Researcher: What does the target offer a binder on the surface that this one covers?

Modeller: Mostly loops, with exposed aromatic side chains set among lysines and arginines, and a greasy stretch at the C-terminal end. The target is a (2Fe-2S)-binding protein from Chitinophagia, and the binder is a 93-residue, three-helix minibinder.

Researcher: These are the starting sequences.
Target: MSQLNWKLVTQFPLTLEWPENNLLELEVDGQKFTLGKWKEGYYAFASKCPHASGRMAQGYINPLGQVVCPLHRYSFDMKNGRNTSGEGYFLKTYPLELRDGALFIGFKPFSLF
Starting binder: SPEEEEAIEDFLDKYADVIDFIDDRLEENARSGSLSAATVARLRQIRREVQFSISQLLKNGSAEAVAFYDRQLRANLVFIARFMEEVEAAAQQ

Backbone model:
């Protein structure tokens, strides 16, 4: 069973300087990731697109709530990271928790074997 | 089953990290030229094999598929593990 190392992202996620596309590239504990805001939810996923390393924070969230890479417009489900445009790629996602209004991100220890 | 879904998710998470590591090294090499042509070719080959396995798991994932692709990729992971150790050692110089 995996154990998550929970790290603070921000005490007040609503007060982050959200750009118009509602995607922020952040770094916590040396790990870069993209934080997305859509409707009333927050989502965390990899900073780079698995296809050609497009910066996910430079893309957008479409009306179906999928994040779209700016380079080749591959789209991904922000909850499970699956490629919704059908190309067979996976966008790593990270679990988020709100704890007394503060936003935390869960990191899994890396293991090759 | 919940156990099967966890195995698939663990596979996807692990190999996404492998791809991210490879992409970081290739991006650094594009600026520095520090990697040999043979190493670059090997990393690209590993990336293609990992990406193929991910695509198969997304299409028709199962616990059996996870076990199969983990086994097929083991030599690639040994190379990546040694490469990670070499990068870490060089960074301490």
């Amino acid at each position: 069973m995996s154990q998550l190392n929970w790290k603070l992202v921000t005490q007040f996620p609503l007060t982050l300087e959200w750009p118009e596309n509602n995607l922020l590239e952040l770094e916590v504990d040396g790990q870069k990731f993209t934080l997305g805001k859509w409707k009333e939810g927050y989502y965390a996923f990899a900073s780079k697109c698995p296809h050609a390393s497009g910066r996910m924070a430079q893309g957008y969230i479409n009306p179906l709530g999928q994040v779209v890479c700016p380079l080749h417009r591959y789209s991904f489900d922000m909850k499970n990271g699956r490629n919704t445009s059908g190309e067979g790629y996976f966008l790593k996602t990270y679990p988020l928790e709100l704890r007394d209004g503060a936003l935390f991100i869960g990191f899994k220890p890396f293991s090759l074997f | 089953s919940p156990e099967e879904e966890e195995a698939i998710e663990d596979f996807l998470d692990k190999y996404a990290d492998v791809i991210d590591f490879i992409d970081d090294r290739l991006e650094e090499n594009a600026r520095s030229g520090s990697l040999s042509a043979a190493t670059v070719a090997r990393l690209r080959q590993i990336r293609r094999e990992v990406q193929f396995s991910i695509s198969q798991l997304l299409k028709n994932g199962s616990a059996e598929a996870v076990a199969f692709y983990d086994r097929q990729l083991r030599a690639n992971l040994v190379f990546i593990a040694r490469f990670m150790e070499e990068v870490e050692a060089a960074a301490q110089q």
How does the binder sit on that surface?

Modeller: Helix 1 carries most of the charge. Its D20, D24 and E27 form salt bridges with the target's K48, while D17 pairs with the target's K92. Its L12 lies against the target's F90. Helix 2 reaches the target's G88 and Y89 through Q51, S55 and L58, and helix 3 covers the target's L112 and F113. All of this comes from modelled structures, and every effect on binding discussed here is a computed estimate that no experiment has tested. "The template" means the best design so far, and each step is compared with it.

Researcher: The first change is D13Y, on helix 1. Is it predicted to leave the binder binding the target better or worse than the template?

Modeller: Neither; predicted binding looks about equal, so the template keeps D13. The aspartate only grazes the target's F90 and K92. The tyrosine lies against both and T93, and also hydrogen-bonds to T93. Elsewhere, D10 loses its salt bridge with the target's K108, which may offset the gain.

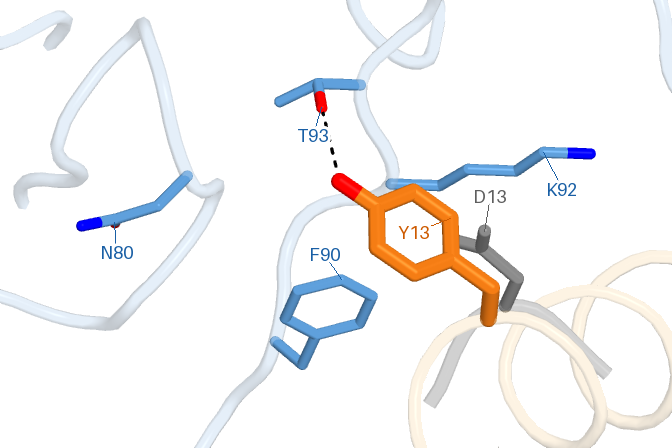
Close-up of D13Y, with the old side chain in gray, the new one in orange and the target's N80, F90, K92 and T93 in blue. Throughout, dashed lines are the polar contacts of just the one model drawn; the description keeps to bonds found in a majority of the models.

Researcher: Next, S55A on helix 2 and L77E on helix 3, made together. Is the pair predicted to enhance binding?

Modeller: No, it is predicted to reduce binding, and the template stays. A55 still touches the target's G88, as S55 does. L77 lies against the target's L112 and F113, but E77 keeps only F113. A charged side chain probably suits that greasy spot poorly, though the pair doesn't show how much each change contributes.

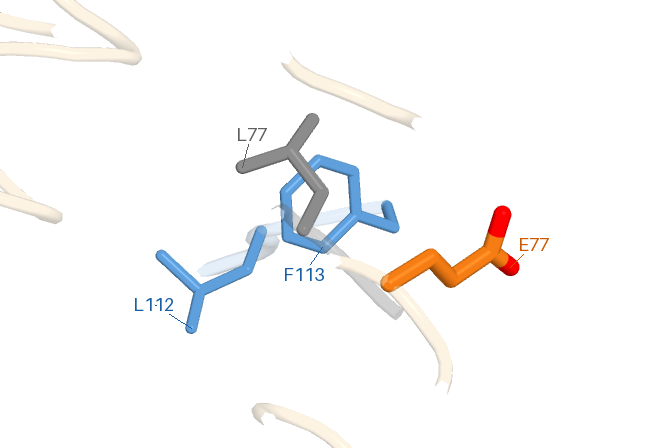
Close-up of L77E beside the target's L112 and F113.

Researcher: Take S55N alone. How do you classify its predicted effect on interface affinity: enhancing, neutral or detrimental?

Modeller: Detrimental, by prediction, so S55 remains in the template. The serine sits snugly against the target's G88, whereas the asparagine makes only slight contact with G88 and E87. Asparagine is larger, and the likely reason is that there is little room for it here.

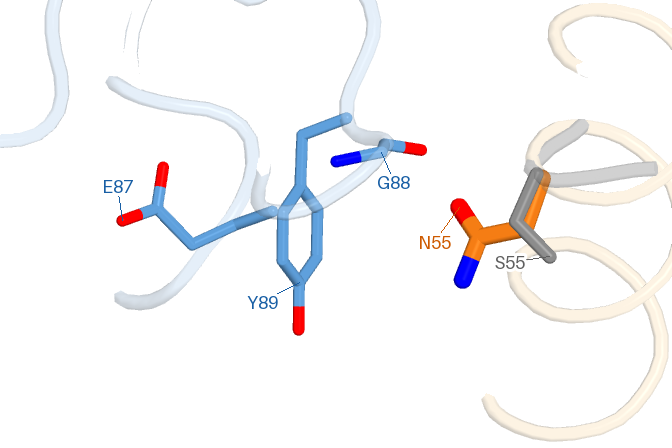
Close-up of S55N beside the target's E87, G88 and Y89.

Researcher: Now E6S and A16L, both on helix 1. Better or worse than the template?

Modeller: Far worse, in the predictions, and neither change is kept. E6 rests against the target's M1, and S6 has no lasting contact. L16 touches the target's F90 and K92 just as A16 does, but nearby D17 loses its packing against K92, and L58 lets go of the target's R82 and G88. The bulkier leucine may be crowding its neighbours, though the two changes can't be separated.

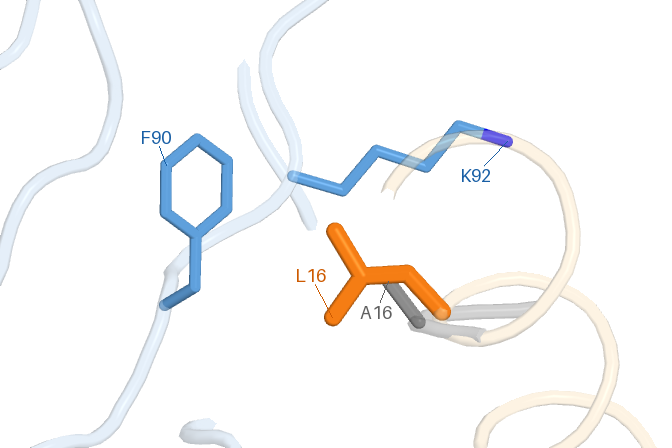
Close-up of A16L beside the target's F90 and K92.

Researcher: Does D23I, further along helix 1, enhance predicted binding?

Modeller: No, it is predicted to reduce it, and D23 stays. The aspartate lightly touches the target's K48 and S53; the isoleucine rests on S53 instead. New hydrogen bonds even appear, from E27 to S53 and from R47 to the backbone of H51, so the contact list doesn't explain the loss. One possibility is that a negative charge near the target's K48 is worth keeping.

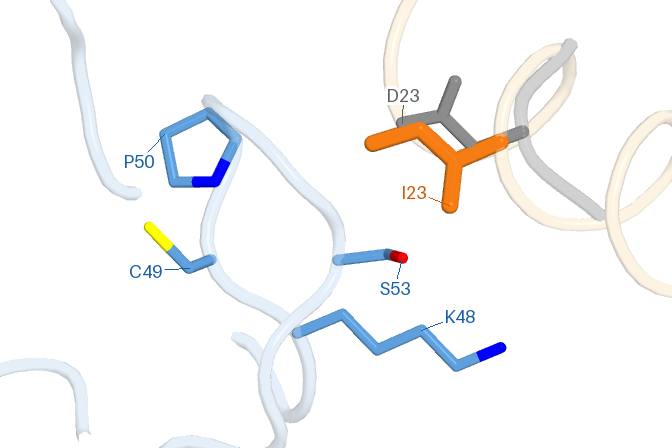
Close-up of D23I beside the target's K48, C49, P50 and S53.

Researcher: Classify R74Y, on helix 3: enhancing, neutral or detrimental?

Modeller: Enhancing, by prediction, so Y74 enters the template. Both the arginine and the tyrosine lie against the target's F113, and no other contact changes. The likely gain is in kind: an aromatic ring suits a phenylalanine better than a charged side chain does.

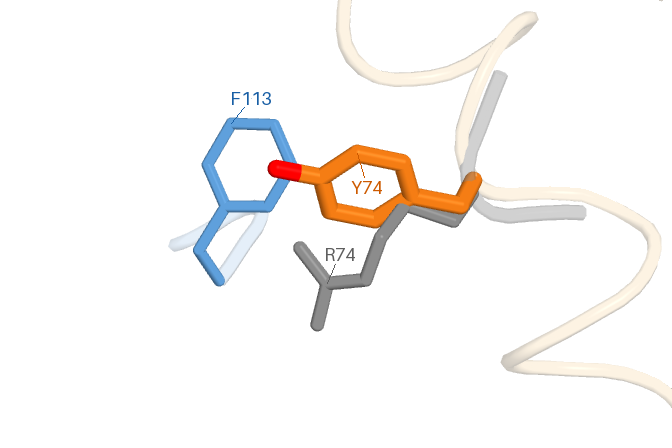
Close-up of R74Y beside the target's F113.

Researcher: On that template, K14L and D20E, both on helix 1. Does the pair leave predicted binding better or worse?

Modeller: Far worse, so K14 and D20 stay. K14 lies against the target's L112 and hydrogen-bonds to its backbone; L14 keeps the packing but can't make the hydrogen bond. D20 merely brushes the target's K48, while E20 hydrogen-bonds to Q31. E27 also loses a salt bridge with the target's R55. The missing hydrogen bond at position 14 is a plausible cause, but the pair leaves that open.

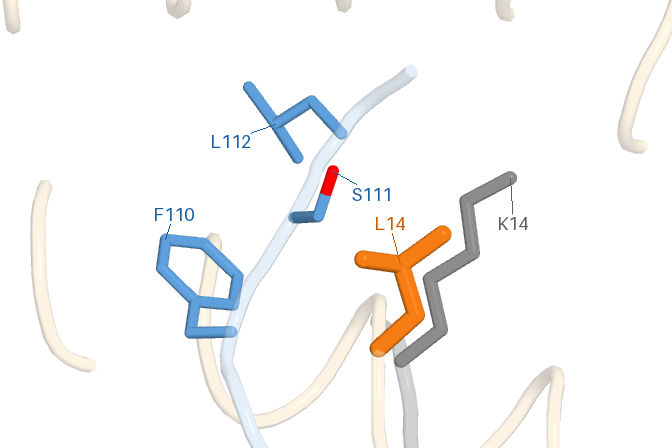
Close-up of K14L beside the target's F110, S111 and L112.

Researcher: K14V with L77I, then. Is an enhancement predicted?

Modeller: No, a large reduction is predicted, and the template is unchanged. V14 loses the hydrogen bond to L112's backbone and has only marginal contact with the target's F110 and L112. I77 still covers L112 and F113, as L77 does. The visible loss is therefore at position 14, where valine is too short to replace lysine's reach, although the changes are not tested apart here.

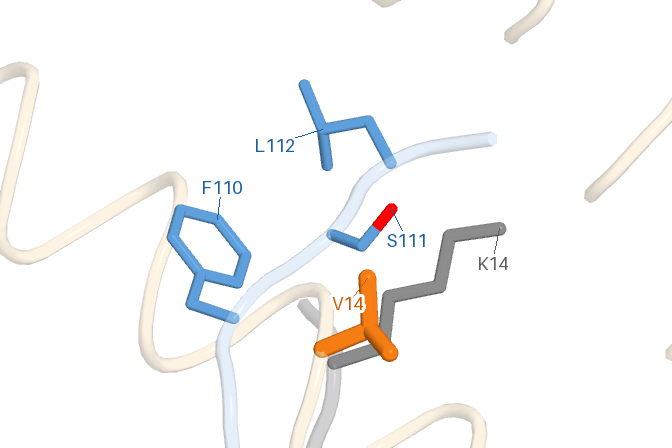
Close-up of K14V beside the target's F110, S111 and L112.

Researcher: L12V and D24L, on helix 1: enhancing, neutral or detrimental?

Modeller: Strongly detrimental, as predicted, and neither is carried forward. V12 still meets the target's F90, as L12 does. L24 has no lasting contact, so D24's salt bridge with the target's K48 is gone. E27 loses R55, and L58 loses R82 and G88. Giving up a charge pair may hurt, but the share due to each change is unknown.

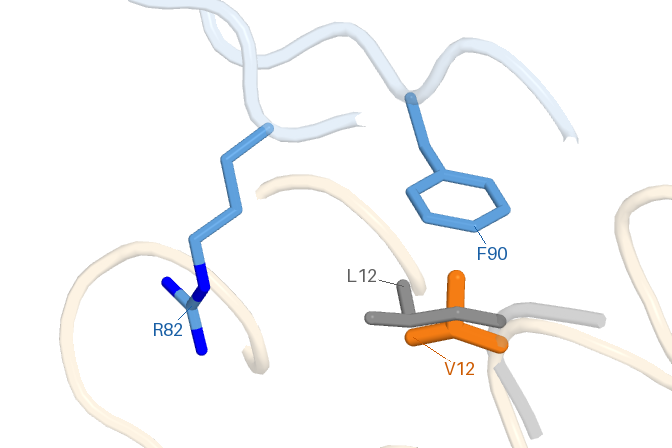
Close-up of L12V beside the target's R82 and F90.

Researcher: V18F, also on helix 1. Better or worse than the template?

Modeller: Worse, by prediction, so V18 remains. The valine lies against the target's F110, and the phenylalanine reaches L112 as well. In exchange, K14, L77 and I80 all lose their packing on L112. The larger ring probably takes space those neighbours were using.

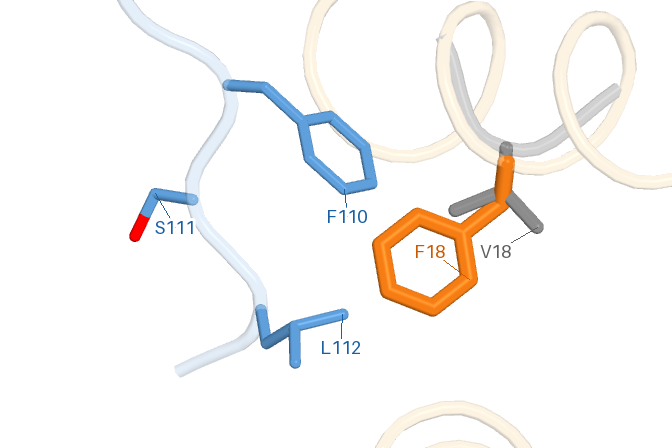
Close-up of V18F beside the target's F110, S111 and L112.

Researcher: Back to position 13 with D13M. Does it enhance predicted binding?

Modeller: No, predicted binding is essentially unaltered, and D13 stays. In this template D13 has a salt bridge with the target's K108. M13 gives that up and lies against F90, K92 and T93 instead, while E27 loses its salt bridge with R55. Added greasy contact and lost charge pairing may roughly cancel.

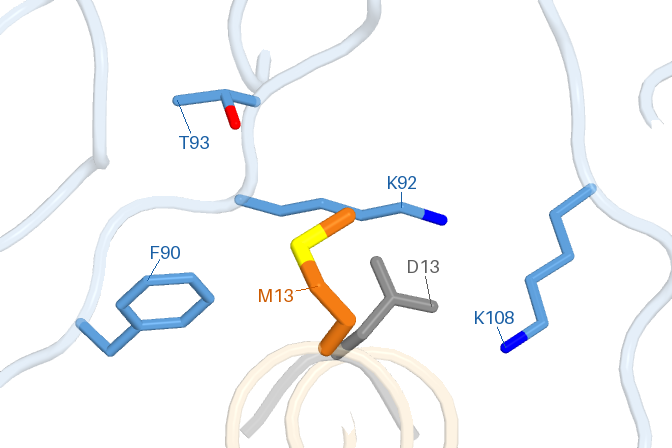
Close-up of D13M beside the target's F90, K92, T93 and K108.

Researcher: L12P on helix 1 with Q51Y on helix 2. How do you classify the predicted effect?

Modeller: Detrimental, by a large margin, so both original residues stay. In the template, L12 covers the target's F90, and Q51 lies against Y89 and hydrogen-bonds to G88's backbone. With the changes, the model can't place the binder reliably, so there are no new contacts to interpret. Proline tends to disrupt helices, which may contribute, but Q51Y is present too.

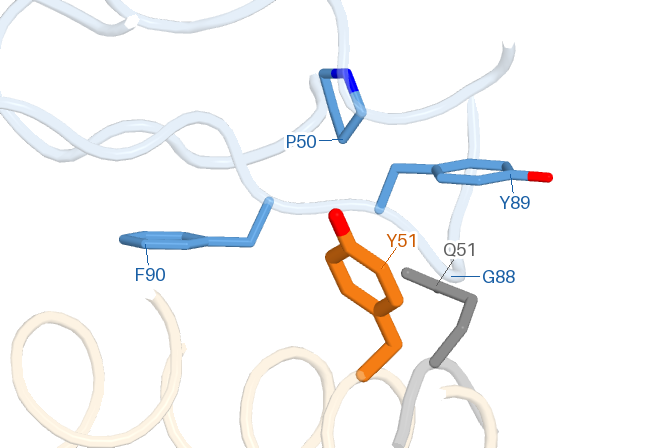
Close-up of Q51Y beside the target's P50, G88, Y89 and F90.

Researcher: And L12I with the same Q51Y? Better or worse than the template?

Modeller: Far worse, again as a prediction, and the template holds. The contacts at stake are the same: L12 on the target's F90, and Q51 on Y89 and G88. Once more the binder has no dependable placement. Isoleucine is as greasy as leucine, so lost greasiness is not the explanation; the contacts can't say whether position 12, position 51 or both are responsible.

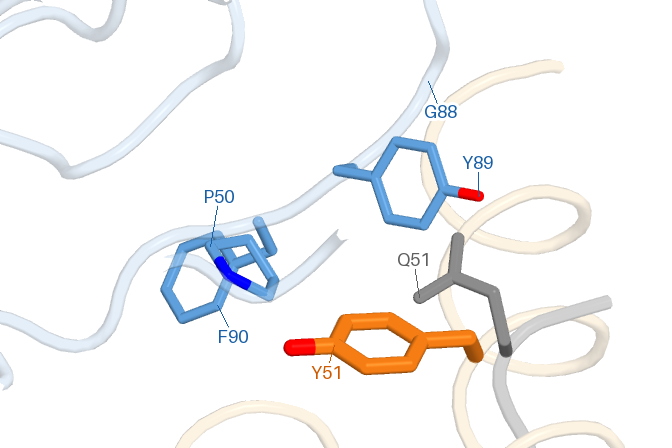
Close-up of Q51Y, here made alongside L12I, beside the target's P50, G88, Y89 and F90.

Researcher: I8T on helix 1 and L77V on helix 3. Is the pair predicted to enhance binding?

Modeller: No, predicted binding is about the same, so neither is adopted. I8 just grazes the target's R82, and T8 has no lasting contact. V77 still lies against L112 and F113, as L77 does. E27 loses its salt bridge with R55. The main greasy contact survives, which probably helps the pair hold level.

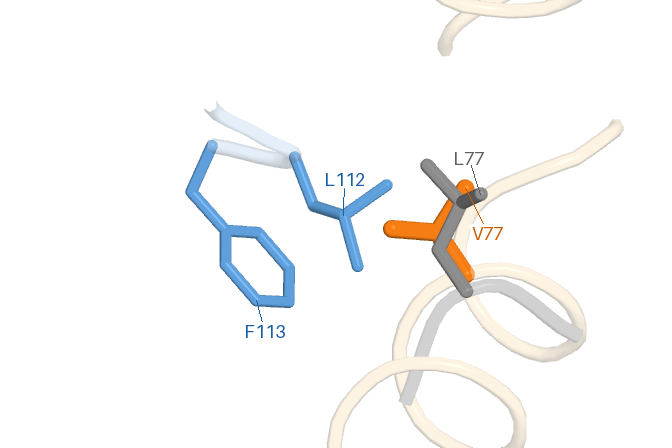
Close-up of L77V beside the target's L112 and F113.

Researcher: What about L12V alone: enhancing, neutral or detrimental?

Modeller: Detrimental, and predicted to be far worse than the template, which keeps L12. This isolates the change: valine here is enough for a large predicted loss without D24L. V12 still touches the target's F90, but L58 on helix 2 loses G88 and Y89. New contacts, such as F21 on F110, don't make up for it. The shorter side chain probably fills the space less well.

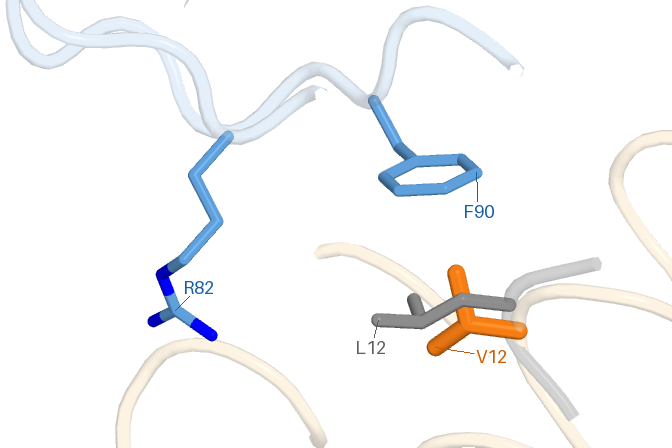
Close-up of L12V, made alone, beside the target's R82 and F90.

Researcher: D20E returns, now with K59F on helix 2. Better or worse?

Modeller: Better, by prediction, so E20 and F59 both join Y74 in the template. D20 only skims the target's K48, while E20 hydrogen-bonds to Q31. K59 has no lasting contact, and F59 lies against G88. E27 loses its salt bridge with R55, yet the pair still comes out ahead. Both new contacts may help, but neither change can claim the gain alone.

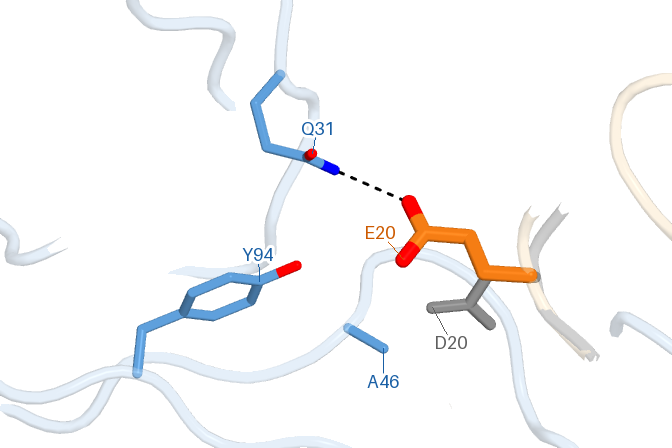
Close-up of D20E beside the target's Q31, A46 and Y94.

Researcher: On that template, D13Y again, with A81K on helix 3. Is enhancement predicted?

Modeller: Yes, the pair is predicted to enhance binding, and both changes are kept. D13 has salt bridges with the target's K92 and K108. Y13 trades them for packing on F90, K92 and T93 and a hydrogen bond to T93. A81 touches F113, and the longer K81 covers L112 too. Salt bridges also appear from E9 to R82, E20 to K92 and E27 to R55. These may compensate for the lost aspartate, but the pair doesn't reveal which change matters more.

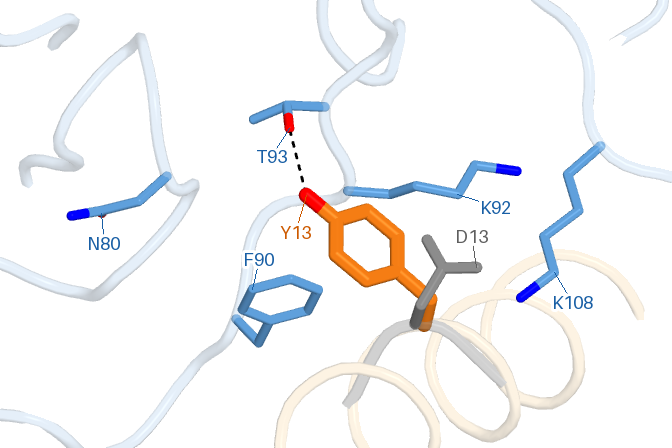
Close-up of D13Y, made with A81K, beside the target's N80, F90, K92, T93 and K108.

Researcher: Which design is the overall best?

Modeller: This one, carrying D13Y, D20E, K59F, R74Y and A81K. It is predicted to bind far better than the starting design, and its modelled interface is confident.
Final binder: SPEEEEAIEDFLYKYADVIEFIDDRLEENARSGSLSAATVARLRQIRREVQFSISQLLFNGSAEAVAFYDRQLYANLVFIKRFMEEVEAAAQQ

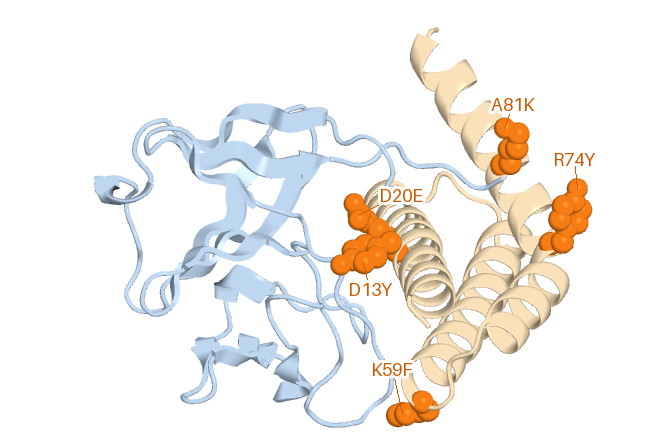
The whole final complex, with the target in pale blue, the binder in pale orange and the side chains that differ from the start as orange spheres.

Researcher: So what does this target want from a binder?

Modeller: The predictions favor a leucine at position 12, against the target's F90. Valine alone costs a lot there, and isoleucine and proline fare no better, though both come with Q51Y. They also favor lysine at 14, which combines packing on L112 with a hydrogen bond to its backbone; both greasy replacements fall far behind, always with a partner change.

Around the target's lysines and arginines, acids look useful. D23I loses ground alone, and D24L does so alongside L12V. Position 13 is more forgiving: tyrosine or methionine alone roughly matches aspartate, and tyrosine belongs to the best design.

At the C-terminal end, the predictions favor an aromatic at 74, facing F113, which is the clearest single gain. Position 77 seems to want a greasy side chain: valine is tolerated in a pair, while glutamate appears in a weaker one. E20 with F59, and Y13 with K81, are best treated as pairs, since their gains are not separated.

What to avoid is bulk in tight places. Asparagine at 55, against G88, and phenylalanine at 18, near F110, are each predicted to weaken binding alone. Leucine at 16 and tyrosine at 51 are also doubtful, but they appear only in combinations, so the case against them is weaker.